# Reshaping a nanobody's contacts with a RelE/ParE family toxin

The starting design is a 124-residue nanobody modelled against helices and strands of a Bifidobacterium RelE/ParE family toxin, from a type II toxin-antitoxin system. None of these binders was made or tested; all structures and binding effects are predictions.

Target: MIEPSATDWFYMDIERLRRYKPMLAESVYDLLDNHLAEYGGVPVECDPHRLKIGNGCLSGYMECHVESDVLLIYRVVGSRVLVVRLCTHWELYMCRFDPYAWPDPSVEAAEKAAHHMTDERIEATLFEDA

Starting design: QVQLVESGGGLVQPGGSLRLSCAASGFFFELKAMNWVRQPPGKGLEWVSGISKDGDSKTYADSVEGRFTIIRDNDKKMVYLQMTSLKTEDTAVYYCARETNLGGKRRVTASGVEGQGTQVTVSS

Numbering is sequential along each chain, not by an antibody scheme. The binder's Phe28 sits in a largely hydrophobic patch of the target, and its Leu31 lies against target Ala6, Phe10 and Tyr29. Binder Lys32, Lys53 and Arg106 form salt bridges with target Asp33, Glu15 and Glu26, respectively. Each design makes replacements in the best binder so far, the parent sequence, and is compared with it.

## Design 1: L31M and K53Y

Binder Leu31 touches target Ala6, Phe10 and Tyr29, while binder Lys53 contacts target Tyr11, Glu15 and Tyr29. Computed binding goes down, and the pair is dropped. The variant cannot be placed reliably on the target, and either replacement could be responsible.

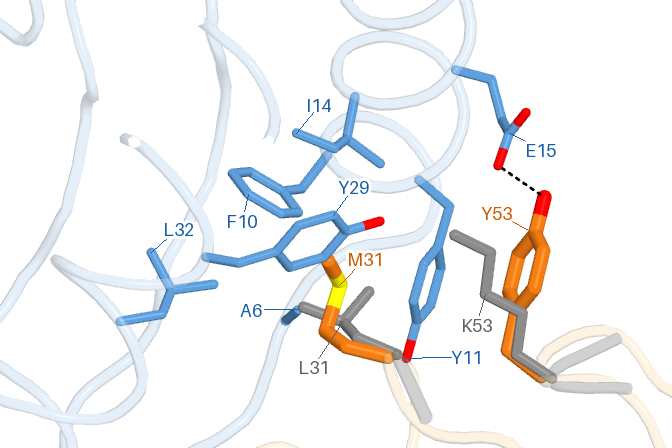
L31M and K53Y near target Phe10, Tyr11, Glu15 and Tyr29, with old side chains gray, new ones orange and target residues blue. Dashes in these pictures mark polar contacts in a single prediction; the text follows the consensus of the predictions, so the two can differ.

## Design 2: F28V and D54M

Binder Phe28 nestles among target Pro4, Ser5, Leu32, Leu36, Ala37 and Val83; binder Asp54 hydrogen-bonds to target Tyr11. The pair is computed to be unfavorable and is discarded. Its binding geometry is uncertain, but valine may underfill the patch, or methionine may substitute poorly for a polar contact.

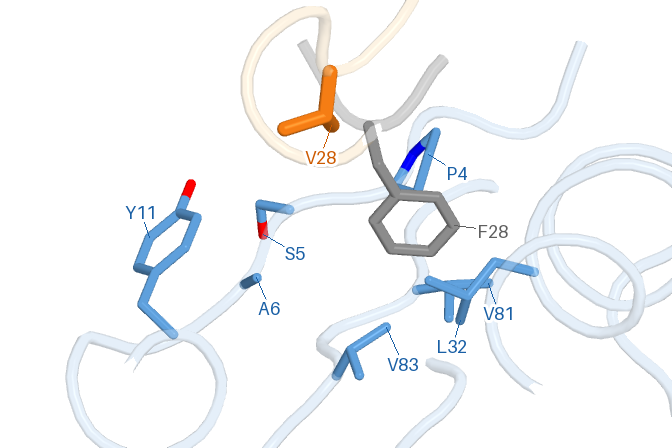
F28V near target Pro4, Leu32 and Val83.

## Design 3: F27I and D54N

Binder Phe27 only grazes target Pro4, and binder Asp54 has its hydrogen bond to target Tyr11. Computed binding falls, so the parent sequence stays. No dependable model emerges to show which replacement matters.

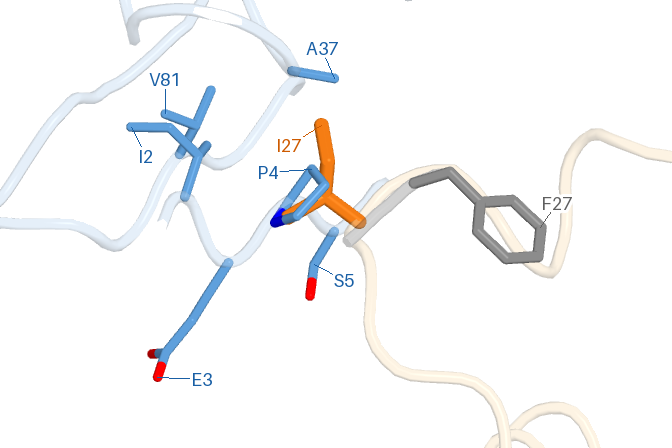
F27I overlaid on the parent's pose, near target Ile2, Pro4 and Ala37.

## Design 4: N101F

Binder Asn101 lightly brushes target Glu26, Tyr29 and Asp33. In this parent sequence, phenylalanine is computed to be unfavorable and is not kept. The complex is too uncertain for contacts to explain why.

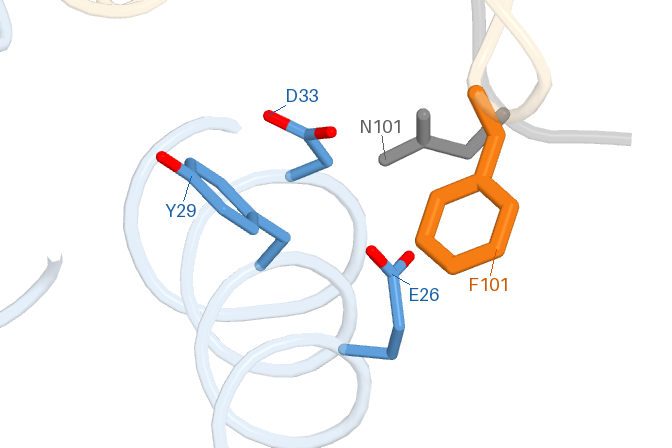
N101F overlaid on the parent's pose, near target Glu26, Tyr29 and Asp33.

## Design 5: F27I and L31F

Binder Phe27 skims target Pro4, while binder Leu31 rests on target Ala6, Phe10 and Tyr29. Computed binding goes down, and both replacements are left behind. No clear placement results. A ring may be too bulky at position 31, although F27I could also be responsible.

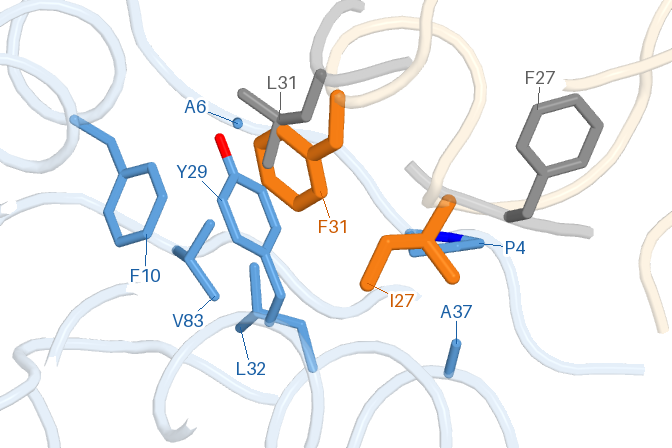
L31F and F27I overlaid on the parent's pose, near target Pro4, Ala6, Phe10 and Tyr29.

## Design 6: G26A

Binder Gly26 has marginal contact with target Ile2, Pro4 and Ala37. Alanine leaves computed binding about level, so glycine stays. The added methyl meets target Met1, apparently too peripheral a contact to matter.

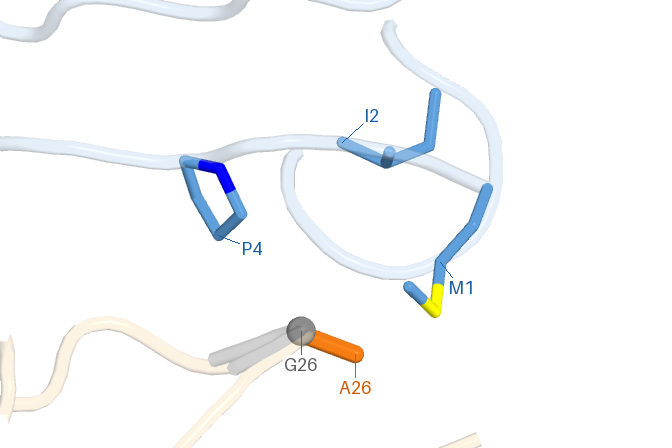
G26A beside target Met1, Ile2 and Pro4.

## Design 7: F28Y

This replacement adds a hydroxyl to binder Phe28, in the patch around target Leu32, Leu36 and Val83. It is computed to be unfavorable and is set aside. The binder no longer settles convincingly, perhaps because the patch offers the hydroxyl neither room nor a hydrogen-bond partner.

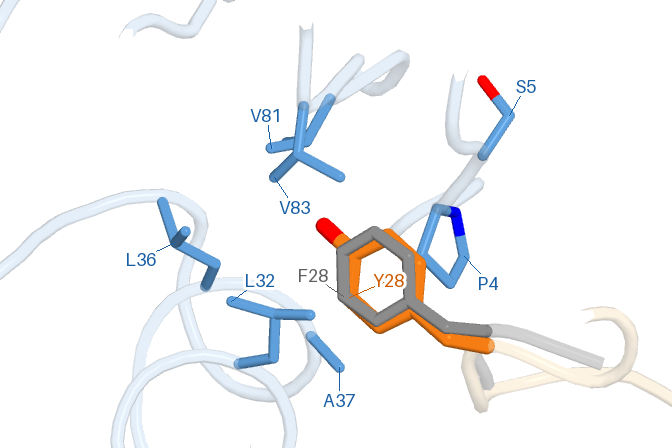
F28Y among target Pro4, Leu32, Leu36 and Val83.

## Design 8: L102K and T109D

Neither Leu102 nor Thr109 of the binder touches the target consistently. Computed binding goes up, and both replacements enter the parent sequence. The new lysine and aspartate also lack steady contacts, leaving the gain unexplained.

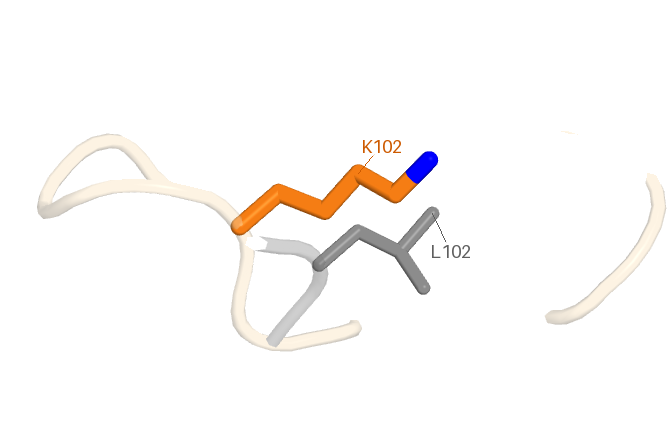
L102K with the old binder overlaid on the new pose and no target residue close enough to draw.

## Design 9: K32Y

Binder Lys32 forms a salt bridge with target Asp33. Tyrosine is computed to be favorable and is carried forward. It lies against target Tyr29 and hydrogen-bonds to Asp33, which gains a salt bridge with binder Arg98. Adding packing while keeping that acid paired probably outweighs a lost hydrogen bond between binder Glu30 and the backbone of target Ala6.

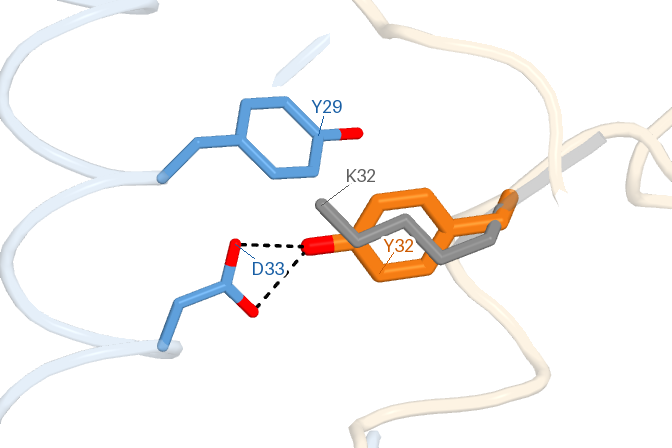
K32Y beside target Tyr29 and Asp33.

## Design 10: N101F and R106W

Binder Asn101 now touches and hydrogen-bonds to target Tyr29, while binder Arg106 has no lasting contact. Computed binding rises sharply, making this the parent sequence. Binder Phe101 spreads across target Arg18, Pro22, Ala25, Glu26 and Tyr29, and binder Trp106 also meets that tyrosine.

The rings probably bury helical surface, including the carbon stretches of charged side chains. N101F alone lowered computed binding in design 4, so its effect seems to depend on Trp106, the intervening replacements, or both.

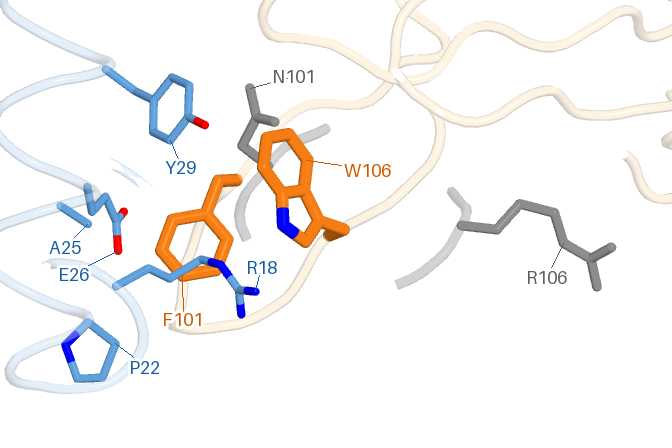
N101F and R106W with target Arg18, Pro22, Ala25, Glu26 and Tyr29.

## Design 11: K102H

Binder Lys102 just reaches target Glu26 and Asp30. The replacement is computed to be roughly neutral, and lysine remains. Histidine hydrogen-bonds to target Glu26, but such a bond may gain little over bonding to water.

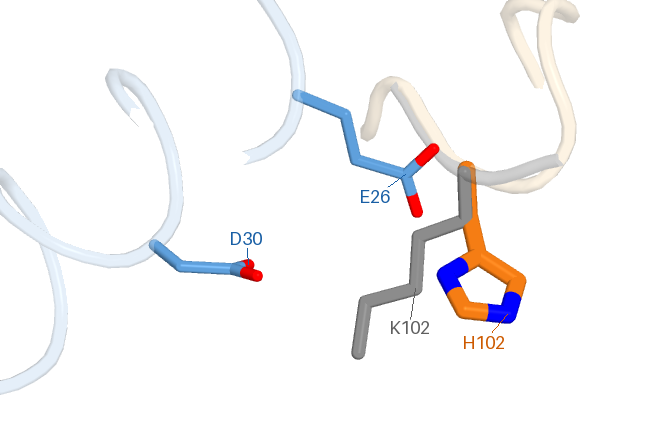
K102H near target Glu26 and Asp30.

## Design 12: F101D

Binder Phe101 covers target Arg18, Pro22, Ala25, Glu26 and Tyr29. With aspartate, computed binding drops steeply, so the ring stays. The new residue makes no steady contact, and binder Trp106 loses target Tyr29. Lost packing is the likely cause, possibly compounded by repulsion from target Glu26.

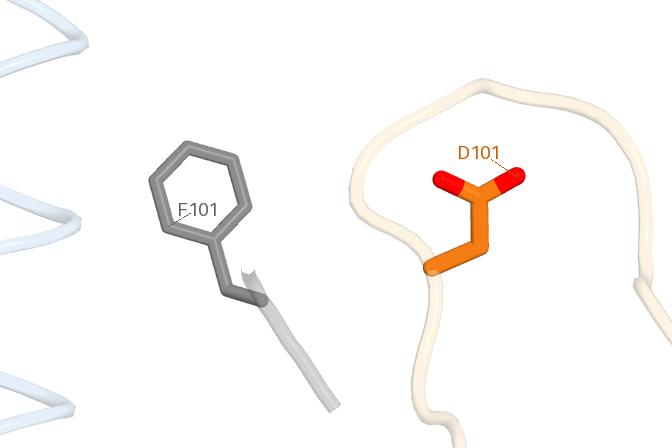
F101D with the old binder overlaid on the new pose and no target residue within drawing range.

## Design 13: L31W

Binder Leu31 now sits against target Ala6, Phe10 and Tyr11. Tryptophan is computed to be strongly unfavorable and is rejected. No trustworthy complex is predicted; the double ring is plausibly too large for the space.

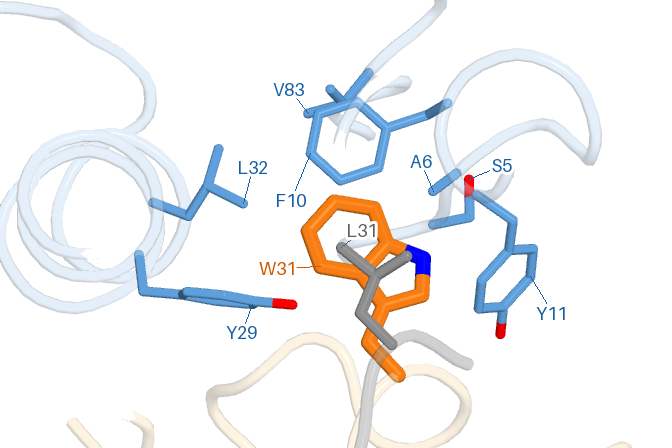
L31W among target Ala6, Phe10, Tyr11 and Tyr29.

## Design 14: R98H and K102Y

Binder Arg98 makes a salt bridge with target Asp33, and binder Lys102 grazes target Glu26 and Asp30. Computed binding goes far down, and the parent sequence stands. The variant's placement is unresolved. Histidine, shorter and mostly uncharged, probably cannot sustain the bridge, though K102Y may contribute.

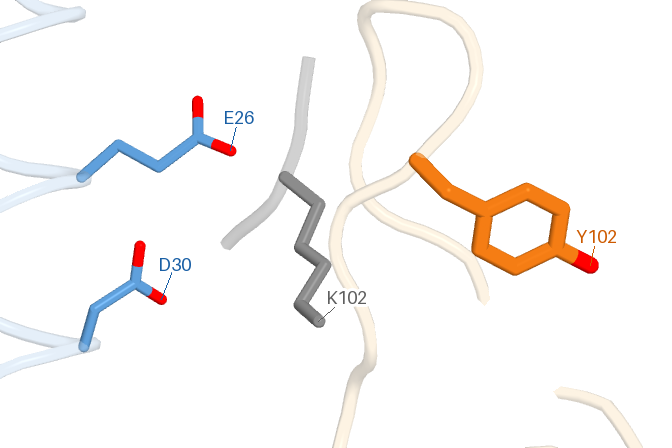
K102Y overlaid on the parent's pose, near target Glu26 and Asp30.

## Design 15: F101L

Binder Phe101 spans the target surface from Arg18 to Tyr29. Leucine is computed to be unfavorable and is not adopted. It retains target Glu26 and Tyr29 but misses Arg18, Pro22 and Ala25, suggesting that this position needs breadth as well as hydrophobicity.

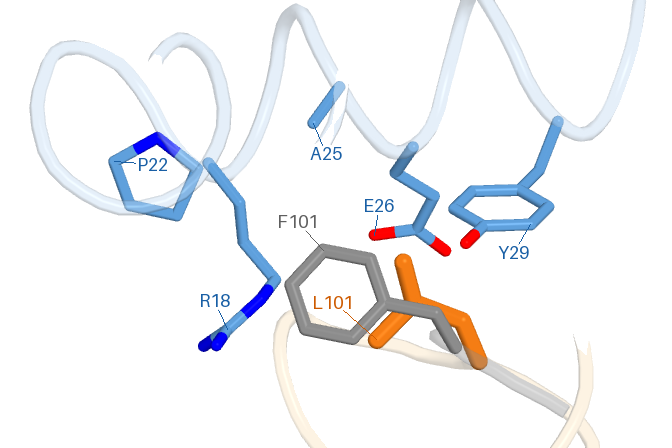
F101L with target Arg18, Pro22, Ala25, Glu26 and Tyr29.

## Design 16: K53N

Binder Lys53 leans on target Tyr11 and forms a salt bridge with target Glu15. Computed binding goes up, and asparagine joins the parent sequence. It gives up the bridge but both touches and hydrogen-bonds to target Tyr11, while binder Trp106 gains contact with target Arg18. The shorter, neutral side chain may suit the neighborhood of that arginine better.

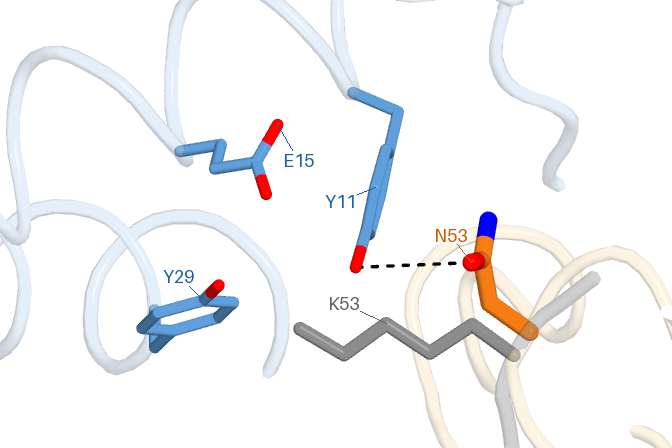
K53N near target Tyr11, Glu15 and Tyr29.

## Design 17: Y32K and W106R

Binder Tyr32 and Trp106 both rest on target Tyr29, and the tryptophan also meets target Arg18. Restoring the starting residues is computed to be highly unfavorable, so both rings stay.

Binder Lys32 scarcely reaches the target, and binder Arg98 loses its salt bridge. Binder Arg106 pairs with target Glu15 but approaches the like-charged target Arg18. Lost packing and repulsion may both contribute, and the two replacements' effects cannot be separated.

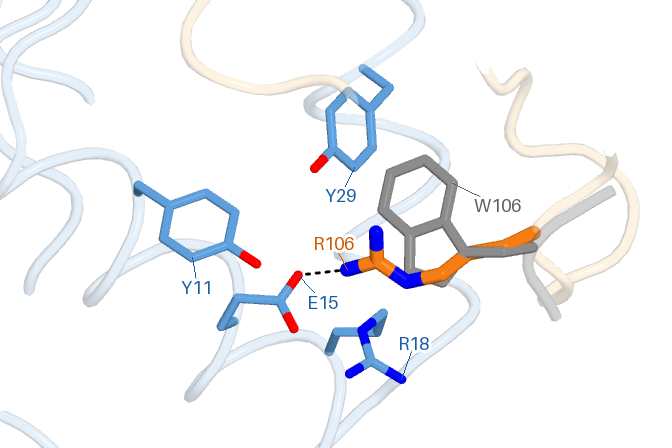
W106R near target Tyr11, Glu15, Arg18 and Tyr29.

## Design 18: T100V

Binder Thr100 has no persistent target contact. Computed binding is essentially unchanged, and threonine is retained. Valine makes no steady contact either, and a new salt bridge between binder Lys102 and target Asp30 brings no evident benefit.

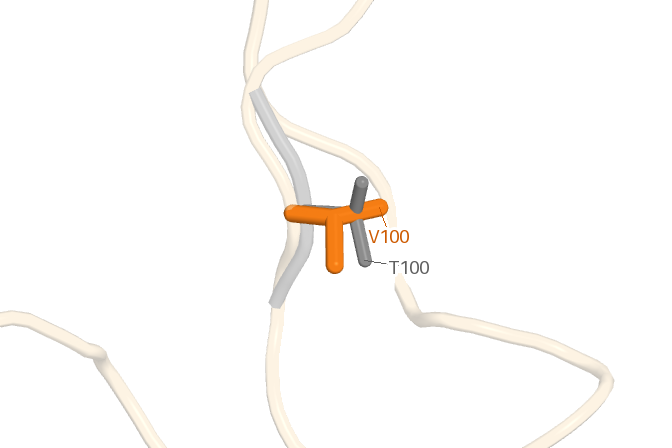
T100V, with no target residue near enough to draw.

## What the predictions favor

The best binder is design 16, carrying K32Y, K53N, N101F, L102K, R106W and T109D. Its computed binding is far better than the starting design's, and its interface is predicted with confidence.

Final design: QVQLVESGGGLVQPGGSLRLSCAASGFFFELYAMNWVRQPPGKGLEWVSGISNDGDSKTYADSVEGRFTIIRDNDKKMVYLQMTSLKTEDTAVYYCARETFKGGKWRVDASGVEGQGTQVTVSS

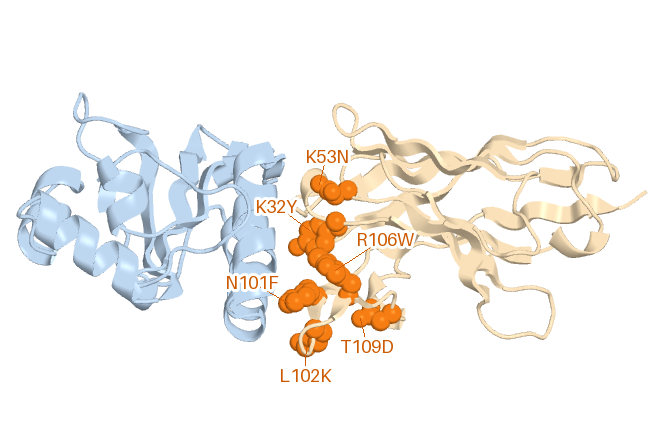
The final complex, with the target pale blue, the binder pale orange and side chains that differ from the start as orange spheres.

The predictions favor keeping two hydrophobic binder residues: Phe28 in the patch around target Leu32, Leu36 and Val83, and Leu31 against target Ala6, Phe10 and Tyr11. A hydroxyl on the first or tryptophan in place of the second is best avoided.

Around target Tyr29 and Arg18, they favor an aromatic group made of binder Tyr32, Phe101 and Trp106. Within that group, position 101 prefers a broad ring to leucine and especially to aspartate, although the ring alone does not help the starting design.

The favored polar contacts are binder Asn53 with target Tyr11 and, probably, binder Arg98 with target Asp33. Extra contacts from binder positions 26 and 102 add little, and returning positive charges to 32 and 106 together is strongly disfavored. In these models, the target rewards well-fitted nonpolar and aromatic side chains, supported by a few polar contacts, more than additional salt bridges.